# Side-chain substitutions in a minibinder against FlgC

The target is the flagellar basal-body rod protein FlgC from Verrucomicrobiota.

Target sequence: MNIMPGIESTSSALAAEKLRLNLIAQNIANAQTTKDVNGQAYKRKYAVFEAYMTPEQAAPGIDTQGVRVSGVKEDMTPGLKIFNPQHPHADKNGMVEYPNVQLSNEMVDMIMASRAYEANLNVVKTSYQMAQQALNLGK

Starting binder sequence: SFMALLADLALALVDFLDGYDEDDDVDDIDEDDVDDVLELLDELSEDADEELKEKIDYLKEVVENYEDHTKETVQIAAGKVFELALQQDDDD

In silico complex, binder last:
Amino acid sequence: MNIMPGIESTSSALAAEKLRLNLIAQNIANAQTTKDVNGQAYKRKYAVFEAYMTPEQAAPGIDTQGVRVSGVKEDMTPGLKIFNPQHPHADKNGMVEYPNVQLSNEMVDMIMASRAYEANLNVVKTSYQMAQQALNLGK
Amino acid sequence: SFMALLADLALALVDFLDGYDEDDDVDDIDEDDVDDVLELLDELSEDADEELKEKIDYLKEVVENYEDHTKETVQIAAGKVFELALQQDDDD
């Protein structure tokens, strides 16, 4: 019995979900950052994932063995522009662009990503305990 | 685990934030939800470094004084706590 396949798939999922959690937290924390380090309104960030598999596992009808991050991207959708000429970050027309972050959506995403990470971590812990028990029986 | 505590905190915050009316008052804020958030923040603070403790203290202040703050203020304060807590968890 191969007791490691769940660990491999779940370990790559842990890394992916941890990055997703960090980006969600960053989006929430910067929901009113009208001027970031590049002088622009903060843009919502998200992770791009891809299934990965060996060439043998890529055969038709075979599901992926895990996921990995292929990149971090910015959502280029324009944010809300509000007329406020007294704002330090107002443009020449008196408009301030706000981040394209939807706070209520990001909060729900935080819950879901946290629960997914916790569930995947428990799978890894259980698989490790089963592997240790199998090794102990061999003694 | 630290991550399970963050998940519980996020859920408690969503329940607390459901008490905000879009237009006006916070009369529907459930004090049990306030207490739940504050308890989880105290738990999180036990192992927090100084920077995370500072953000936790601010989030506690805005939750305790929800009548004086917008829903967005609480959400952003929560985001700063999540961001720093996730950075600290990498040290496990």
């Amino acid at each position: 019995m191969n007791i490691m396949p769940g660990i491999e798939s779940t370990s790559s999922a842990l890394a992916a979900e941890k990055l997703r959690l960090n980006l969600i937290a960053q989006n929430i924390a910067n929901a009113q950052t009208t001027k970031d380090v590049n002088g622009q309104a903060y843009k919502r960030k998200y992770a791009v994932f891809e299934a990965y598999m060996t060439p043998e596992q890529a055969a038709p009808g075979i599901d992926t063995q895990g996921v990995r991050v292929s990149g971090v991207k910015e959502d280029m959708t324009p944010g809300l522009k509000i007329f406020n000429p007294q704002h330090p970050h107002a443009d020449k027309n008196g408009m301030v662009e706000y981040p394209n972050v939807q706070l209520s959506n990001e909060m729900v995403d935080m819950i879901m990503a946290s629960r997914a990470y916790e569930a995947n971590l428990n799978v890894v812990k259980t698989s490790y305990q089963m592997a240790q028990q199998a090794l102990n029986l061999g003694k | 685990s630290f991550m399970a505590l963050l998940a519980d905190l996020a859920l408690a915050l969503v329940d607390f934030l459901d008490g905000y009316d879009e237009d006006d008052d916070v009369d529907d804020i459930d004090e049990d939800d306030v207490d739940d958030v504050l308890e989880l923040l105290d738990e999180l603070s036990e192992d927090a470094d100084e920077e995370l403790k500072e953000k936790i203290d601010y989030l506690k202040e805005v939750v305790e004084n929800y009548e004086d703050h917008t829903k967005e203020t609480v959400q952003i304060a929560a985001g700063k706590v999540f961001e720093l807590a996730l950075q600290q968890d990498d040290d496990d």

All structures and binding effects described here are computational predictions, with none measured experimentally.

## Binder helices 1 and 4

The first mutant, Q75F, has reduced predicted binding relative to the starting design, which serves as the initial reference. In binder helix 4, Gln75 rests against target Leu103, and phenylalanine keeps this contact while also reaching Met107. Nearby, however, binder Glu72 moves from target Leu103 to Gln32, and binder Ile76 loses target Ala31. The rigid ring may gain its extra contact at the expense of its neighbours.

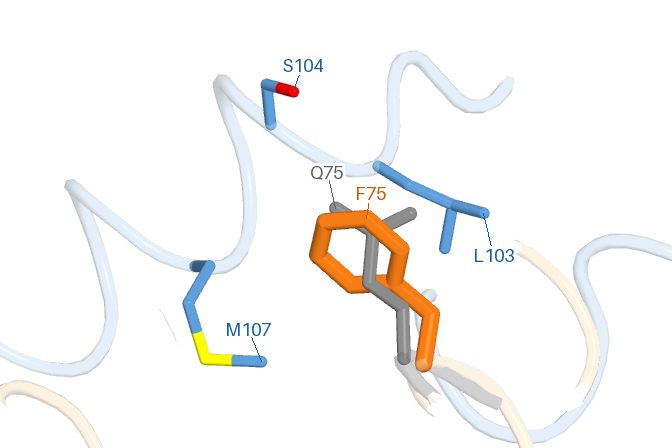
Q75F beside target Leu103, Ser104 and Met107, with the old side chain in gray, the new one in orange and target residues in blue. In every panel, a dashed line is a polar contact in that particular model; the text counts only contacts that most of the models share.

A4S, in helix 1, leaves predicted binding essentially unchanged. Ala4 only grazes target Arg115 and Glu118, whereas the serine hydroxyl forms a hydrogen bond to Glu118. At the margin of an interface, such a bond may do little more than replace one made with water.

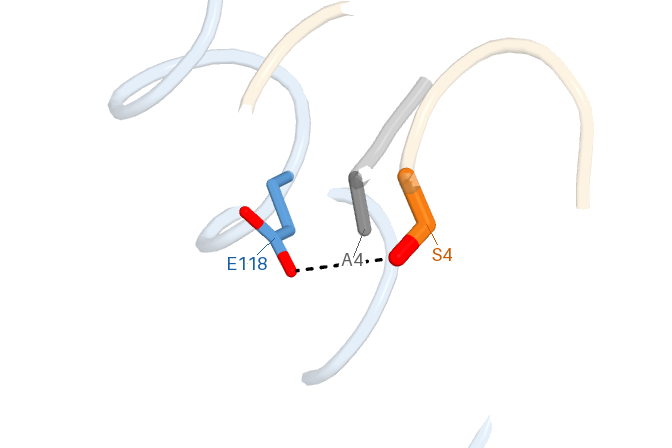
A4S and target Glu118.

With E83D, predicted binding is again about the same. Glu83 of helix 4 makes only glancing contact with target Ala25, Gln26 and Ala29, and the shorter aspartate settles against Ala25. Both side chains bring a charge to an uncharged patch, which may explain why the exchange matters so little.

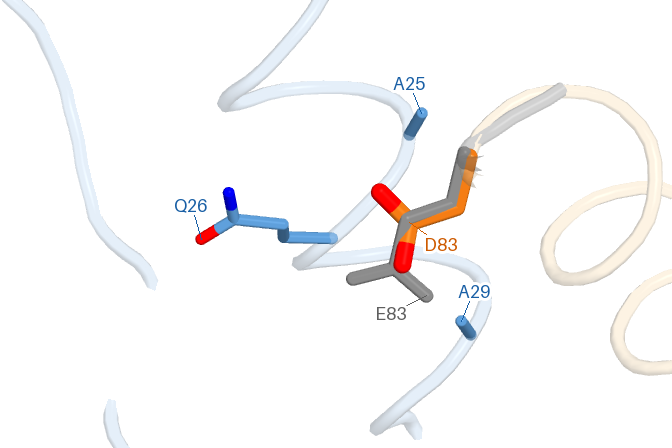
E83D with target Ala25, Gln26 and Ala29.

Predicted binding is sharply reduced by G79V. Gly79 of helix 4 lies just within reach of target Ala25, Ile28 and Ala29, and with valine in its place the complex can no longer be modelled reliably. The likely reason is that the helices approach too closely here to admit a branched side chain. The starting design remains the reference.

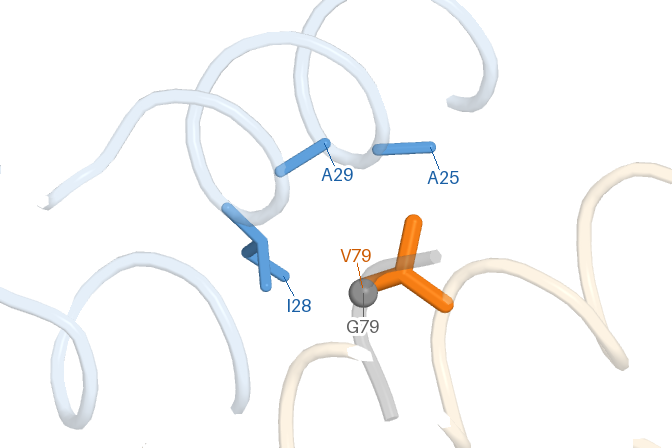
G79V facing target Ala25, Ile28 and Ala29.

## The C-terminal part of helix 4 and other contact sites

The triple mutant F82M/E83D/D90S shows greatly reduced predicted binding. Phe82 of helix 4 lies against target Met107 and Met110, but methionine retains only Met110. Asp83 meets target Ala25 as before, while serine in the binder's terminal loop gives up the salt bridge from Asp90 to target Lys18. Because E83D alone is neutral, suspicion falls on the other two substitutions, although their effects cannot be separated.

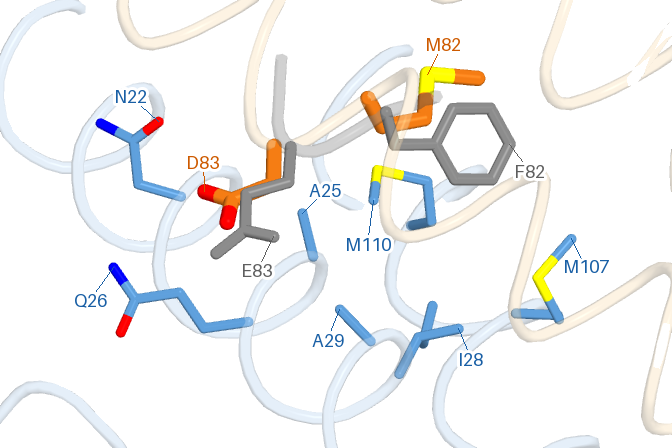
F82M and E83D among target residues including Ala25, Ile28, Met107 and Met110.

F82E on its own also reduces predicted binding substantially. Glutamate keeps the contact with target Met110 and loses Met107. Elsewhere, binder Glu83 gains target Ala25 and binder Met3 loses target Leu21. Exchanging an aromatic ring for a carboxylate in these nonpolar surroundings probably both removes hydrophobic surface and buries an unpaired charge.

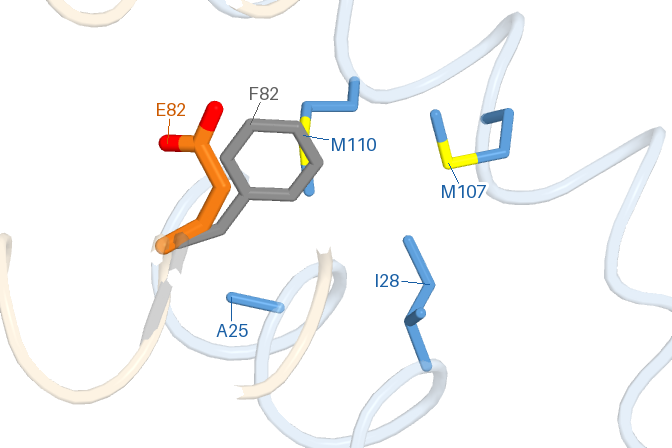
F82E with target Ala25, Ile28, Met107 and Met110.

For L86I, predicted binding is improved. Leucine and isoleucine at this helix 4 position touch the same target residues, Lys18, Leu21 and Asn22, but binder Phe82 now also reaches target Ile28. Moving the branch point closer to the backbone may let the neighbouring ring sit more snugly. This mutant becomes the reference.

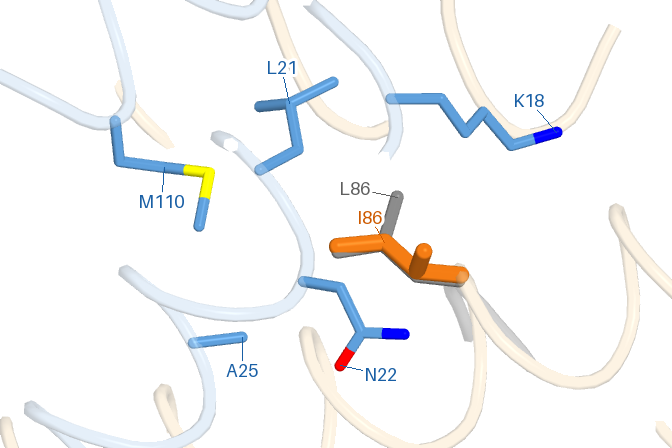
L86I near target Lys18, Leu21 and Asn22.

Combining L6K/L13F/E72L leaves predicted binding much reduced. In the reference, Leu6 of helix 1 skims target Ser114, Leu13 contacts Met107, and Glu72 of helix 4 contacts Leu103. The mutant yields no dependable arrangement of the complex, so there are no new contacts to compare. The added charge, the bulkier ring and the lost carboxylate could each contribute.

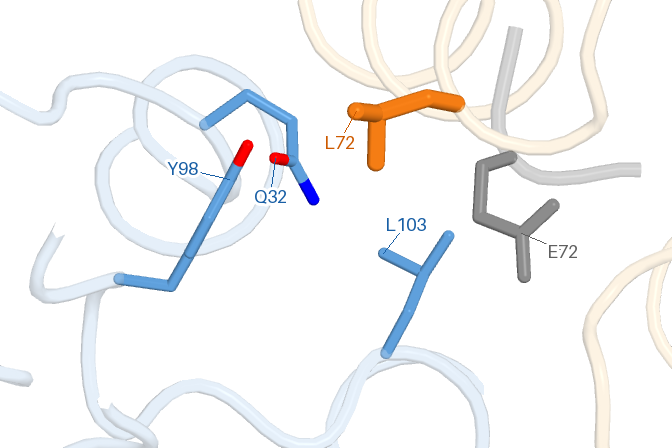
E72L with target Gln32, Tyr98 and Leu103.

E83V improves predicted binding. Where glutamate only brushes the target, valine sits against Ala25 and Gln26, and binder Phe82 gains Ala25 as well. Set beside the neutral result for aspartate, this suggests that the patch prefers a compact nonpolar side chain to a merely shorter acid. The reference now carries E83V/L86I.

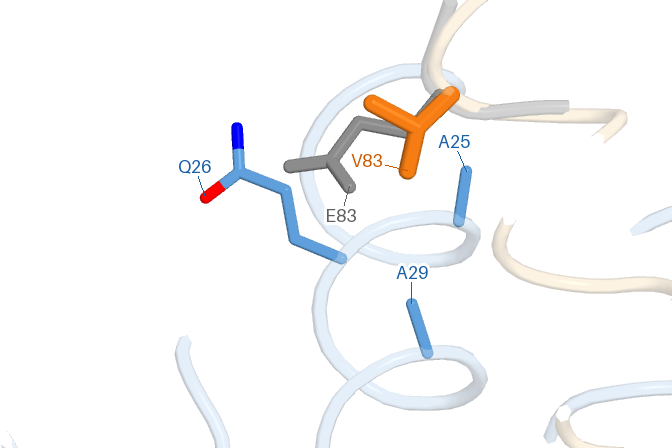
E83V against target Ala25, Gln26 and Ala29.

A large reduction in predicted binding follows Q75F/F82M/V83H. Phe75 again spans target Leu103 and Met107, and His83 keeps Ala25 and Gln26 while adding a hydrogen bond to Asn22. Met82, however, holds only Met110, whereas Phe82 also touches Ala25, Ile28 and Met107. In helix 1, Ala7, Ala10 and Leu13 lose target Arg115, Ile111 and Met107 respectively, Leu11 gains Arg115, and Asp8 comes close to the like charge of target Glu118. The new contacts evidently fail to offset these disturbances, though no single substitution can be assigned the whole loss.

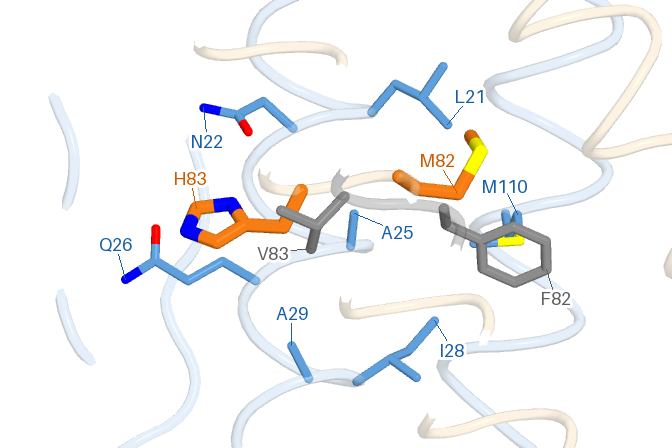
V83H and F82M with target residues including Asn22, Ala25, Gln26, Ile28 and Met110.

In L11I/I76F/V83A, predicted binding is strongly reduced. Ile11 of helix 1 preserves the contact of leucine with target Ile111. In helix 4, Ile76 touches target Ala29, Ala31 and Gln32, but phenylalanine reaches only Ala29. Ala83 keeps target Ala25 without Gln26, and binder Phe82 loses Ala25 and Ile28. The combination thus thins the packing along one stretch of the target, plausibly through a poorly fitting ring and an undersized alanine. E83V/L86I remains the reference.

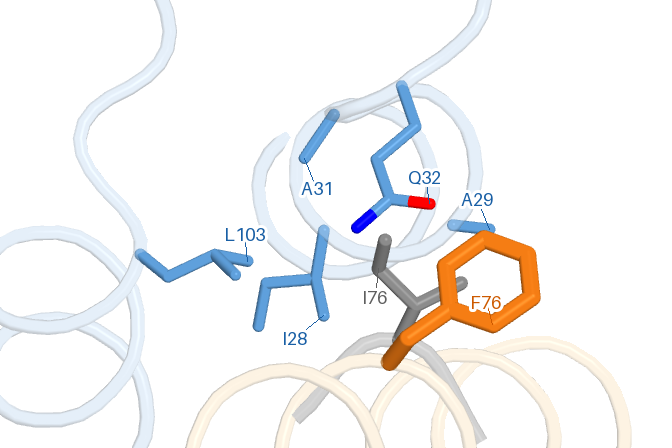
I76F beside target Ile28, Ala29, Ala31, Gln32 and Leu103.

## The surface around target Met107 and Met110, and the wider helical bundle

Predicted binding is improved in V14E/Q75M/F82W. In helix 1, Glu14 keeps the contact of valine with target Ile111 but loses Met107, which binder Leu17 now touches. Met75 extends from target Leu103 to Met107, as Phe75 does, but its flexible chain may be easier to accommodate. Trp82 retains target Met110, trades Ala25, Ile28 and Met107 for Leu21, and forms a hydrogen bond to Ser114. An indole suits such a site because it combines a broad nonpolar face with a hydrogen-bond donor.

Elsewhere, binder Ile76 gains target Leu103, binder Ala7 shifts from target Ser114 and Arg115 to Glu118, and the salt bridge from binder Asp8 to target Arg115 disappears. Tryptophan is an appealing explanation for the gain, but none of these substitutions is tested alone. All three pass into the new reference.

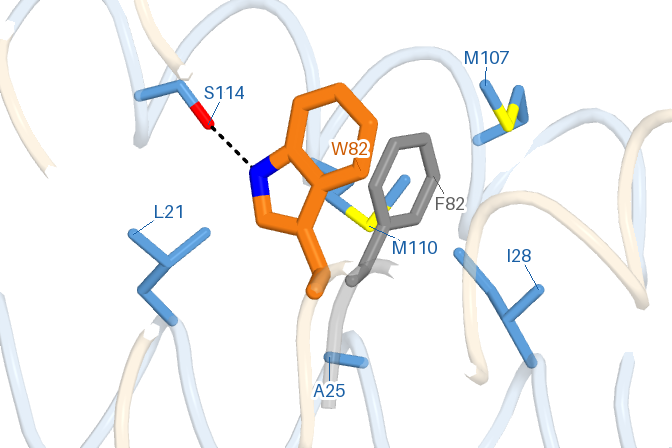
F82W among target Leu21, Ala25, Ile28, Met107, Met110 and Ser114.

A78S makes no appreciable difference to predicted binding. Alanine and serine at this helix 4 position both lie at the fringe of target Met107 and Met110, and binder Leu13 loses Met107 without evident cost. The small hydroxyl appears to be tolerated without finding a partner on the target.

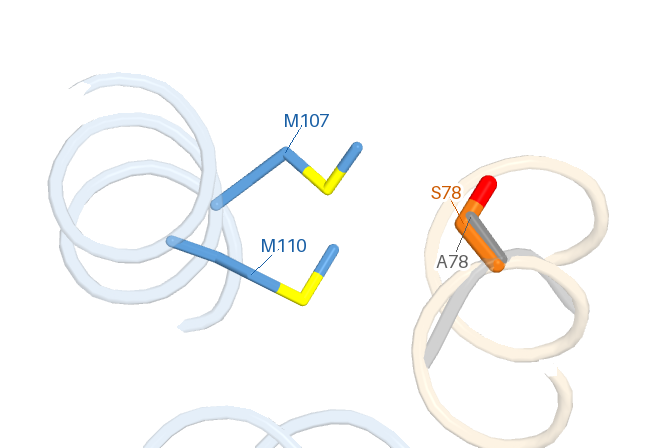
A78S near target Met107 and Met110.

Shortening an acid with E72D likewise leaves predicted binding about level. In the current reference, Glu72 touches target Leu103 and forms a hydrogen bond to Gln32, whereas aspartate keeps only Leu103. That bond therefore seems to contribute little.

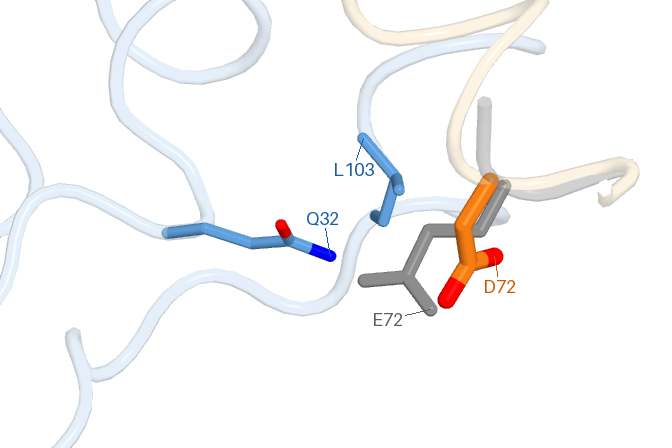
E72D with target Gln32 and Leu103.

When A4S is introduced into this reference, predicted binding is effectively unchanged. Ala4 grazes target Glu118, and serine grazes both Glu118 and Leu121 without forming the earlier hydrogen bond. Two neutral results suggest that the choice between these small residues is unimportant here.

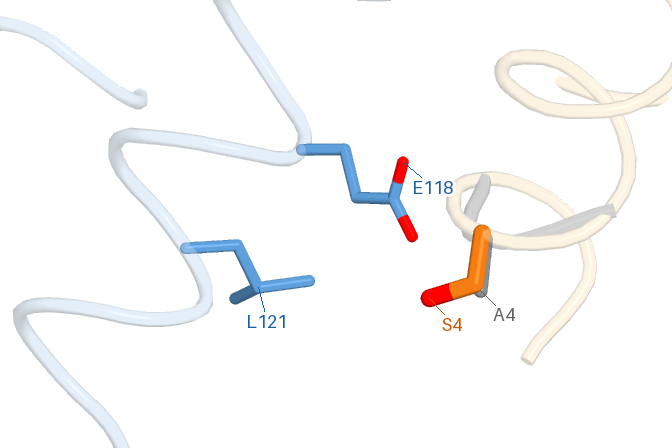
A4S beside target Glu118 and Leu121.

Predicted binding holds steady with E43A. This position lies in binder helix 2, and neither glutamate nor alanine makes a persistent contact with the target, consistent with the charge being dispensable for the interface.

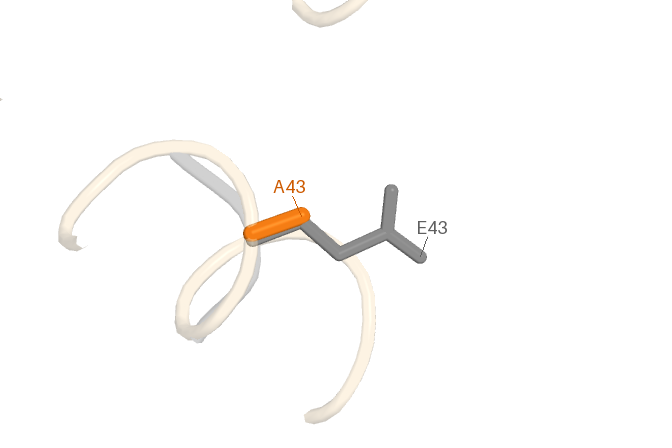
E43A, with no target residue close enough to be drawn.

E14A/M75K/G79I reduces predicted binding severely. In the reference, Glu14 contacts target Ile111, Met75 covers Leu103 and Met107, and Gly79 lies close to Ala25, Ile28, Ala29 and Met110. No trustworthy model of the mutant complex emerges. Crowding by Ile79 would agree with the result for G79V, but a lysine charge on a hydrophobic patch and the truncation at position 14 may also contribute. The reference is retained.

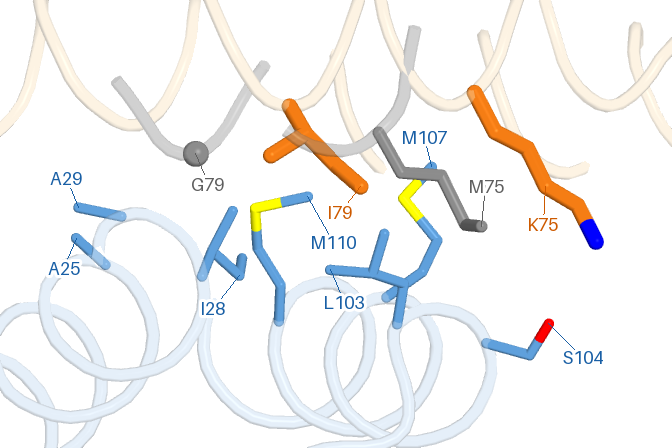
G79I and M75K with target residues including Ala25, Ile28, Ala29, Leu103 and Met107.

## The interface as a whole

The best design is V14E/Q75M/F82W/E83V/L86I. Its predicted binding is greatly improved over that of the starting design, and its interface is modelled with confidence.

Final binder sequence: SFMALLADLALALEDFLDGYDEDDDVDDIDEDDVDDVLELLDELSEDADEELKEKIDYLKEVVENYEDHTKETVMIAAGKVWVLAIQQDDDD

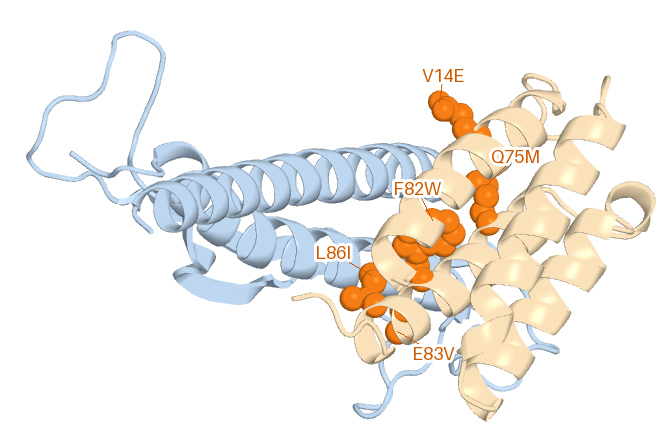
The final complex, with the target in pale blue, the binder in pale orange and the side chains that differ from the start as orange spheres.

The predictions favor a binder that presents a closely fitted, mostly nonpolar face of helix 4 to FlgC. Position 82 appears to need a large aromatic side chain against target Met110, and tryptophan also reaches Leu21 and Ser114. The clearest individual gains come from valine at 83, against target Ala25 and Gln26, and isoleucine at 86, against Lys18, Leu21 and Asn22. Glycine is preferred at 79, while the best design uses methionine at 75 and isoleucine at 76 to cover the target surface formed by Leu103, Met107 and the stretch from Ala29 to Gln32.

Helix 1 supplies supporting contacts, with Met3 against target Lys18 and Tyr117, Ala10 and Glu14 against Ile111, and Leu13 and Leu17 against Met107. In the terminal loop, Asp89 pairs with target Lys18 and Asp91 forms a hydrogen bond to Tyr117, although neither is tested by substitution.

The predictions argue against branched side chains at binder position 79, an acid at 82 and phenylalanine at 75. Methionine at 82 and phenylalanine at 76 are also suspect, though they appear only in combinations. The modest changes tried at 4, 43, 72 and 78 offer no predicted gain, so close nonpolar fit along helix 4 looks more valuable than additional hydrogen bonds at the edge of the interface.